Substitutions in a helical minibinder against a DnaA C-terminal domain protein

The target was a protein from Actinomycetota containing a C-terminal domain of the chromosomal replication initiator DnaA. All structures and binding effects described here were model predictions, and experiments might show otherwise.

Target sequence, possibly one domain of the protein: MTVELAQDVLRDVFPQGEAAEVSIKRIQDLVAERFQLSLDELCGDKRSQAIVYPRQVAMYLSRELTDSSLPKIGKEFGGRDHTTVIHATSKIARLIREDRSVYNLVQELTARVKQVR

Starting binder, 94 residues: SREIIQILEEIIDILYQILSELKQIRREHFARSAYRRLHGEVSEEEEEEDERIEIILDEIINSIYEIIEILYEIIDRLKREQRREERLLRRAQQ

A model of the two together, with the target as the first chain:
């Protein structure tokens, strides 16, 4: 058994104590992957619901899982204003309470974002 | 006025500081709950208490965000009013 293999095993057993911080970029990557979108589509200006809904979910997760301000989140999503972020995150928060599938999706993504690679 | 906007922005900064602390508490709570499940048997009573704590933390965090959102709305309205007043003053001086 090599030192590198032992270090890999220890990292897998105790990821919480040495996990990297959650970032907006990581959230964007996971949401884009989950919905089969490019980052350009996720952060761009297209307004179809197939793109807008994942974008709103990513904004919501960014609000919940990072310490970034609402204006900062807007900047990271294509230079959007904080009012857009407020609208998006409020809508997703409401949908989570009303729709079990949205709740389950958000729980799934939250768990995946918190996992260290 | 500008003084009111500045005070509201300072309040928002304080609220973000509080949010950062609450989110750290939430992360630590999640880590402790995950550690207990990984290393031992967790009773139904302990699991229910962990869930109640998570719900309360989420409710407090959401309430603080609601306050921040209201403060941004007030600031945005005050900034629009300030720009309108400045435009009218420039016209009156011409």
């Amino acid at each position: 058994m090599t030192v590198e293999l032992a270090q890999d095993v220890l990292r897998d057993v105790f990821p919480q104590g040495e996990a990297a911080e959650v970032s907006i970029k990581r959230i964007q990557d996971l949401v884009a992957e989950r919905f089969q979108l490019s980052l350009d589509e996720l952060c761009g200006d297209k307004r179809s619901q197939a793109i807008v809904y994942p974008r709103q979910v990513a904004m919501y997760l960014s609000r919940e899982l990072t310490d970034s301000s609402l204006p900062k989140i807007g900047k990271e999503f294509g230079g959007r204003d904080h009012t857009t972020v407020i609208h998006a995150t409020s809508k997703i928060a409401r949908l989570i309470r009303e729709d079990r599938s949205v709740y389950n999706l958000v729980q799934e993504l939250t768990a995946r974002v918190k996992q260290v690679r | 006025s500008r003084e009111i906007i500045q005070i509201l922005e300072e309040i928002i900064d304080i609220l973000y500081q509080i949010l950062s602390e609450l989110k750290q508490i939430r992360r630590e709570h999640f880590a402790r709950s995950a550690y207990r499940r990984l290393h031992g048997e967790v009773s139904e009573e302990e699991e229910e208490e962990d869930e109640r704590i998570e719900i309360i933390l989420d409710e407090i965090i959401n309430s603080i965000y609601e306050i921040i959102e209201i403060l941004y709305e007030i600031i945005d309205r005050l900034k629009r009013e300030q720009r309108r007043e400045e435009r009218l003053l420039r016209r009156a001086q011409q």

The site combined helical target residues, including Arg63, Glu64, Leu70, Pro71, His82 and Ile86, with a loop from Thr66 to Ser69. On the binder's first helix, Tyr16 lay against Ser69 and hydrogen-bonded to the Leu70 backbone, Ser20 bonded to Asp67, and Lys23 to the backbone of Arg63 and Thr66. Binder Arg26 engaged Glu64 through both its backbone and its charge. On the second helix, Tyr65 and Glu69 met target Arg63, Tyr72 rested on Leu70, Pro71, His82 and Ile86, and Asp76 bonded to His82. Every substitution below was made in the binder.

1. Y65F, I68Q and E69D gave higher predicted affinity, and this mutant became the running best. Phe65 retained a backbone hydrogen bond to target Arg63 and extended its packing to Glu64. Ile68 had only grazed target Leu70, whereas Gln68 hydrogen-bonded to Arg63. The shorter Asp69 kept the Arg63 salt bridge and Ile86 packing and added a bond to Ser90, although binder Tyr72 left Pro71. A better polar match around the arginine may explain the gain, but no substitution was isolated.

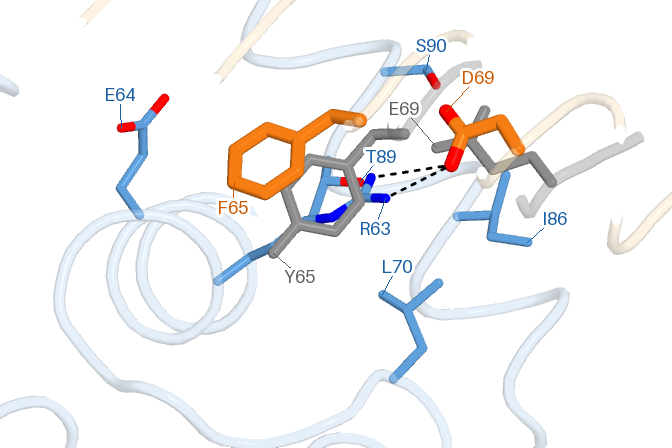
E69D and Y65F near target Arg63, Glu64, Ile86 and Ser90, with old side chains gray, new ones orange and target residues blue. Dashes in these pictures mark polar contacts in a single prediction; the text counts only contacts that most of the models share.

2. With S20L, K23N and N62H, predicted affinity was much lower, and no reliable pose emerged. Ser20 and Asn62 had only brushed target Asp67 and Glu64, respectively, but Lys23 had bonded to the backbone of Arg63 and Thr66. Asparagine may have been too short to reach those groups.

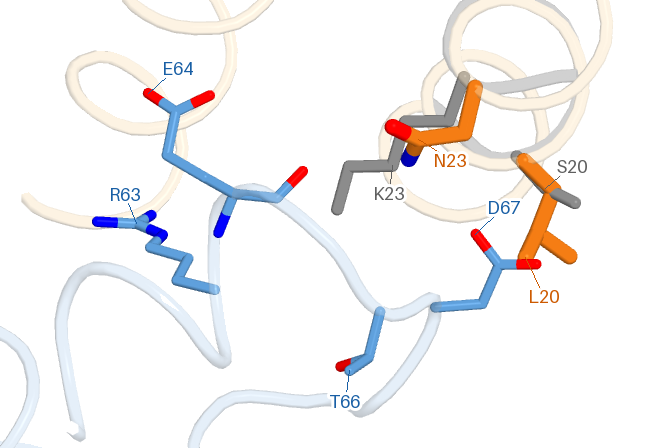
K23N and S20L laid onto the earlier pose, beside target Arg63, Thr66 and Asp67.

3. Y16W, S20Y and N62Y lowered predicted affinity sharply and left the placement uncertain. Tyr16 had packed against target Ser69 and bonded to the Leu70 backbone, a fit that a larger ring without a hydroxyl might not reproduce. Tyrosines at 20 and 62 could also have crowded target Asp67 and Glu64.

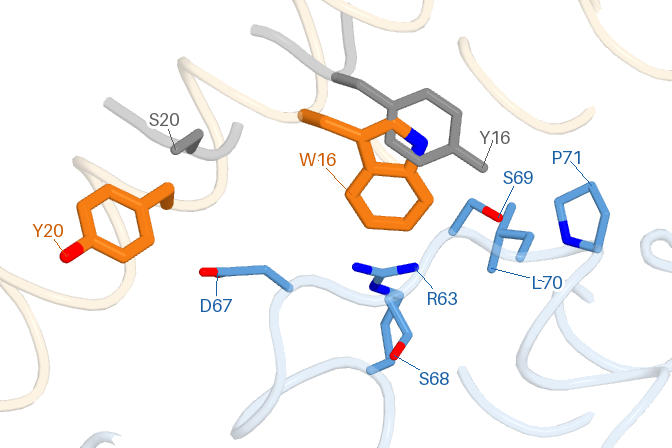
Y16W and S20Y beside target Asp67, Ser69 and Leu70.

4. Predicted affinity was far lower for Y16W, R27K and A31N, which yielded no trustworthy complex. Arg27 had formed a salt bridge with target Asp67, and Ala31 had sat against Phe14. Lysine preserved the charge, so suspicion fell more on the replacement of Tyr16 or on placing a polar amide beside an aromatic ring.

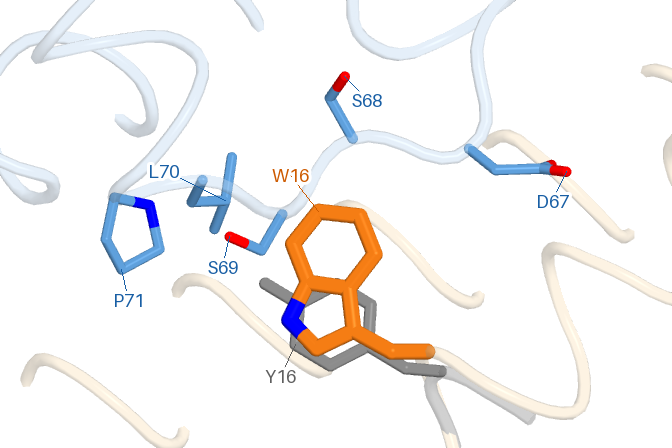
Y16W laid onto the earlier pose, near target Ser69, Leu70 and Pro71.

5. The K23N, R26H and F65R mutant had much lower predicted affinity and could not be positioned with confidence. All of the replaced residues had contacted the target stretch from Arg63 to Thr66. Asparagine and histidine offered less reach than Lys23 and Arg26, while arginine at 65 would have brought like charge toward target Arg63.

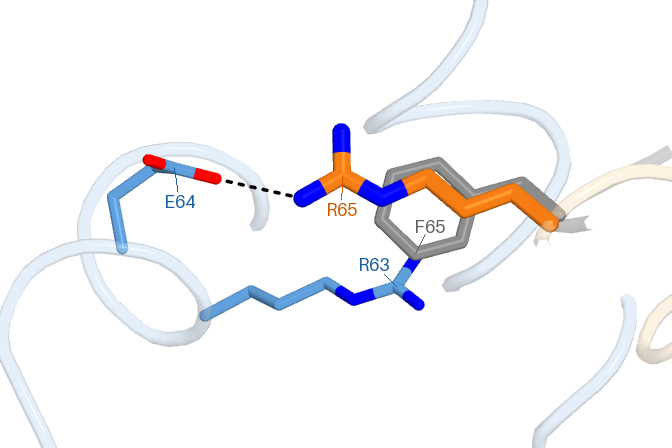
F65R next to target Arg63 and Glu64.

6. K23Y, H39F and D69M produced a steep fall in predicted affinity, with no dependable pose. His39 had made no stable contact, so the others were likelier causes. Tyrosine removed the Lys23 amine that bonded to the target backbone, and methionine could not supply the Asp69 salt bridge to target Arg63.

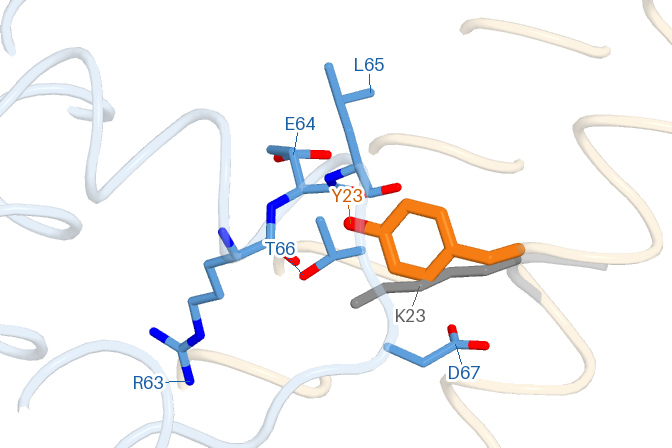
K23Y laid onto the earlier pose, among target Arg63, Thr66 and Asp67.

7. For S20T, R27V and F30L, predicted affinity was far lower and the binding mode unresolved. Valine could not continue the Arg27 salt bridge to target Asp67, and leucine offered less surface than Phe30 had laid against Lys114. Threonine and valine, both branched near the backbone, may also have suited the helix poorly.

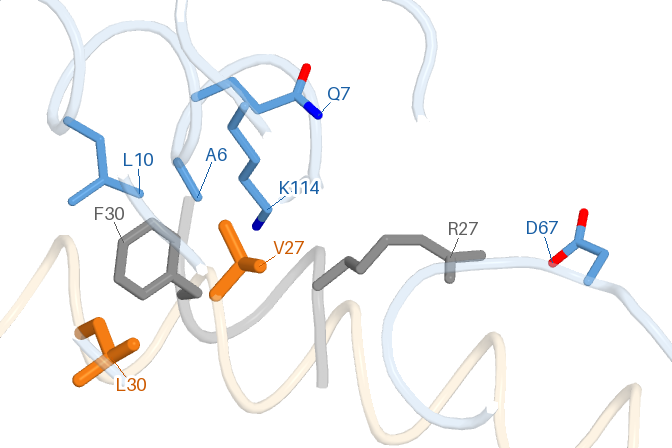
R27V and F30L with target Ala6, Leu10, Asp67 and Lys114.

8. Y16L, A31M and D69M left predicted affinity much lower, without a credible pose. Leucine lacked the hydroxyl of Tyr16, which had bonded to the target's Leu70 backbone, and methionine at 69 removed the charge facing Arg63. Met31 might also have been too large for the place Ala31 occupied against target Phe14.

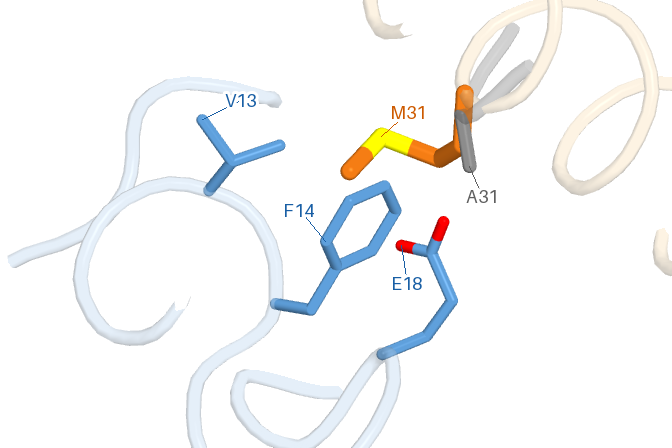
A31M laid onto the earlier pose, near target Val13, Phe14 and Glu18.

9. Combining S20Y, R26I and D69W made predicted affinity far lower, and the geometry remained in doubt. The replaced Arg26 and Asp69 had paired with target Glu64 and Arg63, respectively. Nonpolar side chains could not preserve those salt bridges, and tryptophan may have crowded the target helix around Ile86.

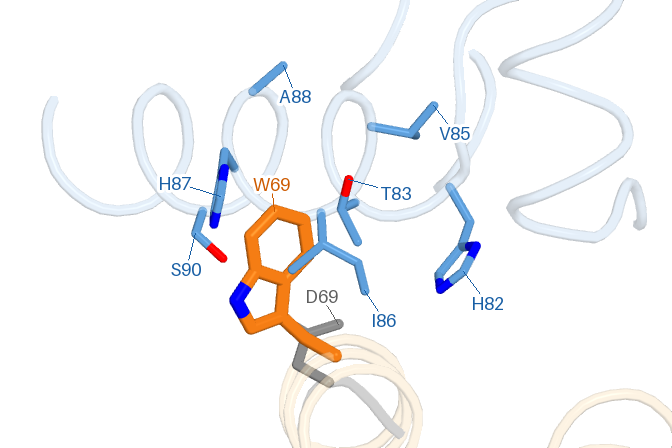
D69W laid onto the earlier pose, against target His82, Ile86 and Ser90.

10. R27I, L38A and F65M resulted in much lower predicted affinity. The binder shifted, and Ile27 merely skimmed target Ala6, where Arg27 had paired with Asp67. Ala38 made only a glancing contact with target Val13, while Met65 reproduced the contacts of Phe65. Giving up a salt bridge with little packing in return was a possible cause.

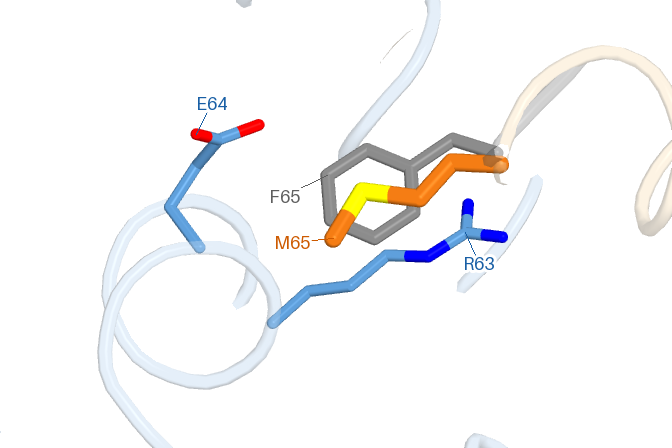
F65M beside target Arg63 and Glu64.

11. With R27M, E28A and L71H, predicted affinity was higher, making this mutant the running best. Met27 exchanged the salt bridge to target Asp67 for packing against Leu10. Ala28 met target Met1, whereas Glu28 had had no steady partner, and binder Gln24 settled against Val3. Position 71 made no lasting contact before or after. Covering the target's nonpolar N-terminal surface probably compensated for the lost ion pair, with flexible methionine perhaps fitting better than branched valine or isoleucine.

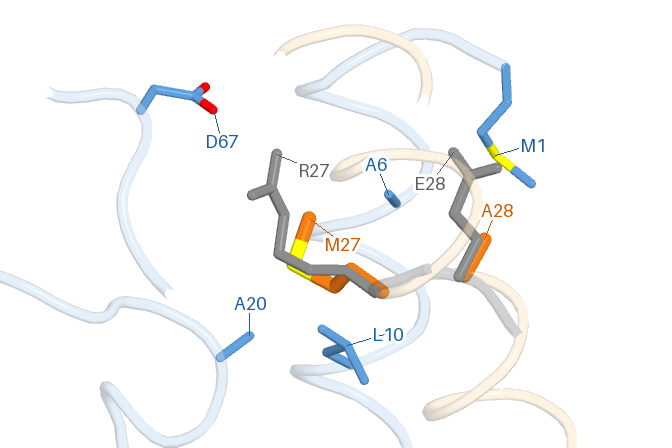
R27M and E28A with target Met1, Ala6, Leu10 and Asp67.

12. S20A, A31N and E54L brought a large drop in predicted affinity. Ser20 hydrogen-bonded to target Asp67 in the running best, which alanine could not do, and Asn31 lost the packing of Ala31 on Leu10. Position 54 stayed clear of the target. The pose moved, and binder Gln24, Ala28 and Phe30 parted from Val3, Met1 and Phe14, suggesting that these small residues helped seat the first helix.

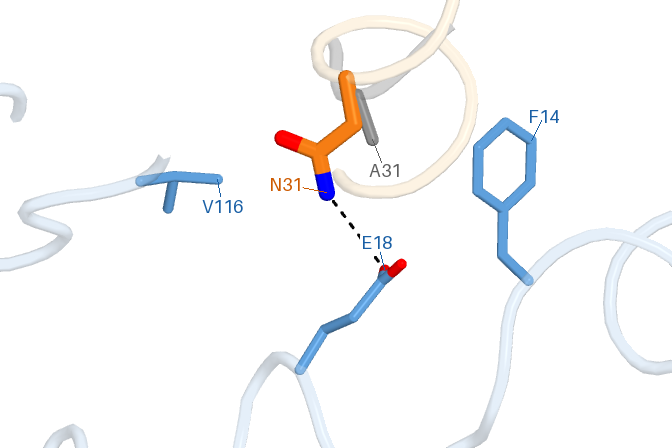
A31N near target Phe14, Glu18 and Val116, with the old binder laid onto the new pose.

13. Predicted affinity was much lower with Q24Y, R26Q and D58N, and no convincing arrangement was found. Asn58 removed a negative charge near target Glu64, seemingly a useful change, but Gln26 removed the positive charge that had paired with that glutamate. Tyrosine may also have been awkward where Gln24 had rested on target Val3.

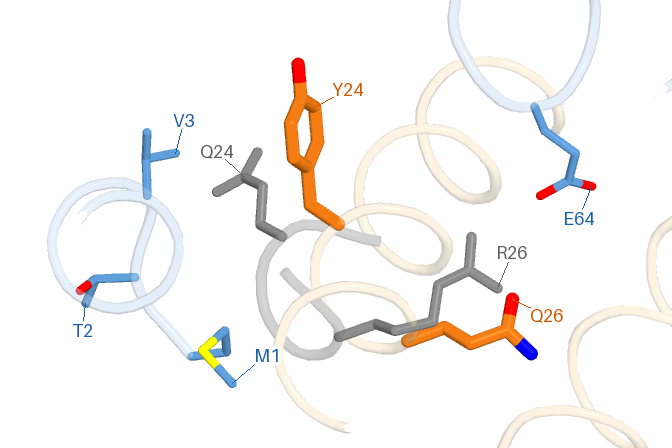
Q24Y and R26Q with target Met1, Val3 and Glu64.

14. The A31H, Y35D and D69K mutant showed far lower predicted affinity. Lys69 still touched target Ile86 but replaced the salt bridge to Arg63 with a like charge. In a displaced pose, His31 left Leu10 to bond with target Gln16, and Asp35 lost the faint contact of Tyr35 with Val13. New packing by binder Lys23 and Met27 apparently did not offset the loss of contacts with target Met1 and Val3 and of the Phe65 bond to Arg63.

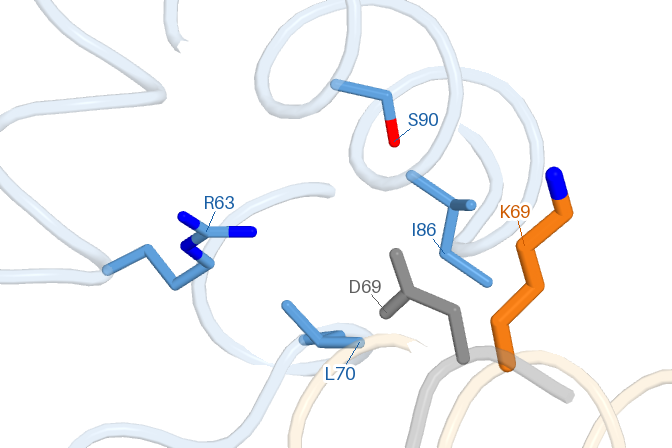
D69K among target Arg63, Leu70, Ile86 and Ser90.

15. I4Q, Q24R and H39R left predicted affinity essentially unchanged, and the running best was retained. Positions 4 and 39 had no stable target partners in either form. Arg24 lay against target Val3 as glutamine had, presumably using the nonpolar stem of its side chain. Binder Phe30 lost contact with Phe14 at no evident net cost.

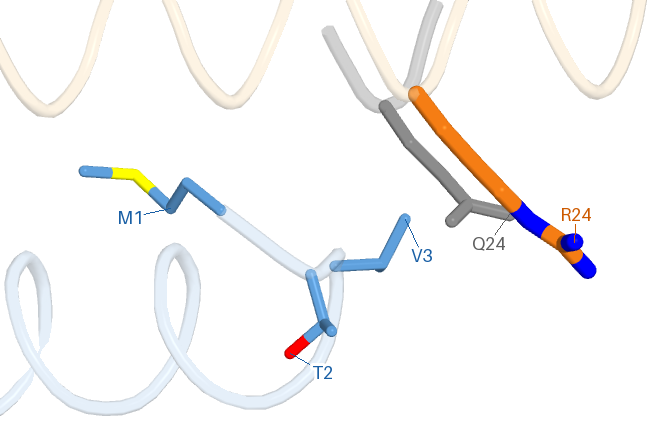
Q24R beside target Met1, Thr2 and Val3.

16. Q24R, D69E and R80A led to much lower predicted affinity. Glu69 kept the contacts of Asp69 with target Arg63 and Ile86, but binder Phe65 lost its bond to Arg63, Phe30 left Lys114, and Arg24 no longer held Val3. Binder Tyr72 regained Pro71. Since Q24R had been tolerated and position 80 made no steady contact, the longer acid may have disturbed the fit, although it was not tested alone.

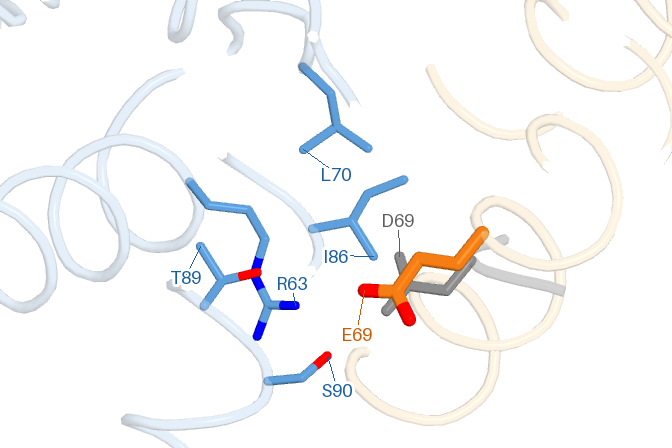
D69E with target Arg63, Leu70, Ile86 and Ser90.

17. After R26V, A31V and Y35D, predicted affinity was far lower, with no firm placement of the binder. Valine could make neither the salt bridge nor the hydrogen bond that Arg26 had made to target Glu64. Val31 added bulk where alanine had fitted against Leu10, while Tyr35 had only lightly touched target Val13.

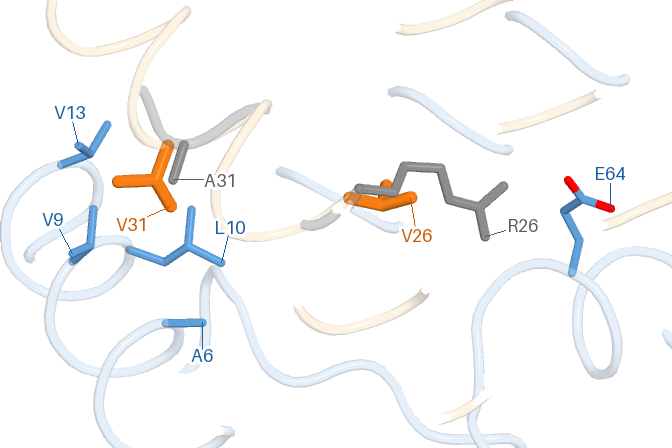
A31V and R26V laid onto the earlier pose, near target Leu10, Val13 and Glu64.

18. Predicted affinity stayed about level with Q24R, D58S and N62Q, which were not carried forward. Arg24 maintained packing on target Val3, Ser58 removed the like charge near Glu64, and Gln62 only skirted Tyr60, Glu64 and Ala93. Binder Glu54 gained a salt bridge to Lys114, while Phe30 left Phe14. These contacts did not explain the absence of a gain.

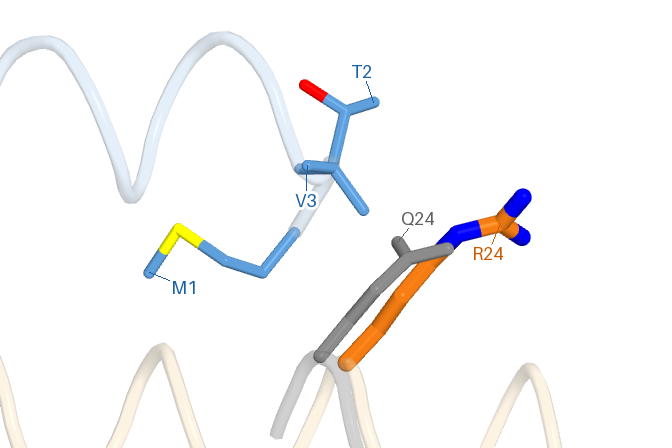
Q24R near target Met1, Thr2 and Val3.

The best design overall was mutant 11, carrying R27M, E28A, Y65F, I68Q, E69D and L71H. Its interface was modelled with confidence, and its predicted affinity was much higher than that of the starting binder.

Final sequence: SREIIQILEEIIDILYQILSELKQIRMAHFARSAYRRLHGEVSEEEEEEDERIEIILDEIINSIFEIQDIHYEIIDRLKREQRREERLLRRAQQ

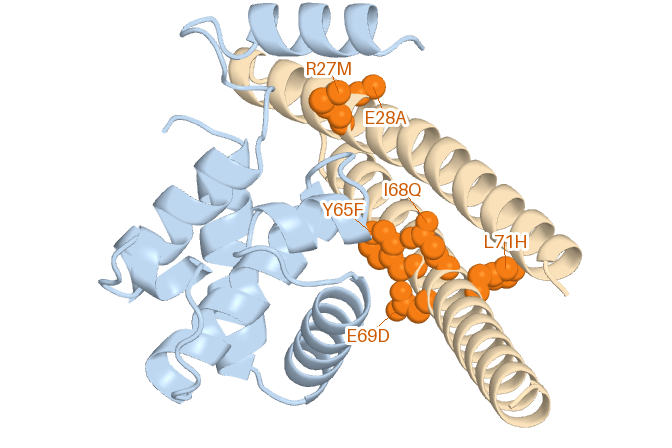
The whole final complex, with the target pale blue, the binder pale orange and side chains that differ from the start as orange spheres.

Because substitutions came in groups, preferences at single positions remained inferences. The predictions favored a polar center built around target Arg63 and Glu64: a short acid at binder position 69, an amide at 68, phenylalanine at 65, arginine at 26, and lysine at 23 to reach the target backbone. Binder Tyr16 and Ser20 held the region from Asp67 to Leu70. Tyr72 and Asp76 covered the His82 side, although neither was varied.

On the target's nonpolar patch of Met1, Val3, Leu10 and Phe14, the predictions favored methionine at binder position 27, alanine at 28 and 31, and phenylalanine at 30, with glutamine or arginine at 24. They weighed against mutants that removed the charges at 23, 26 or 69, lengthened the acid at 69, replaced Tyr16 or Ser20, enlarged Ala31, or put valine or isoleucine at 27.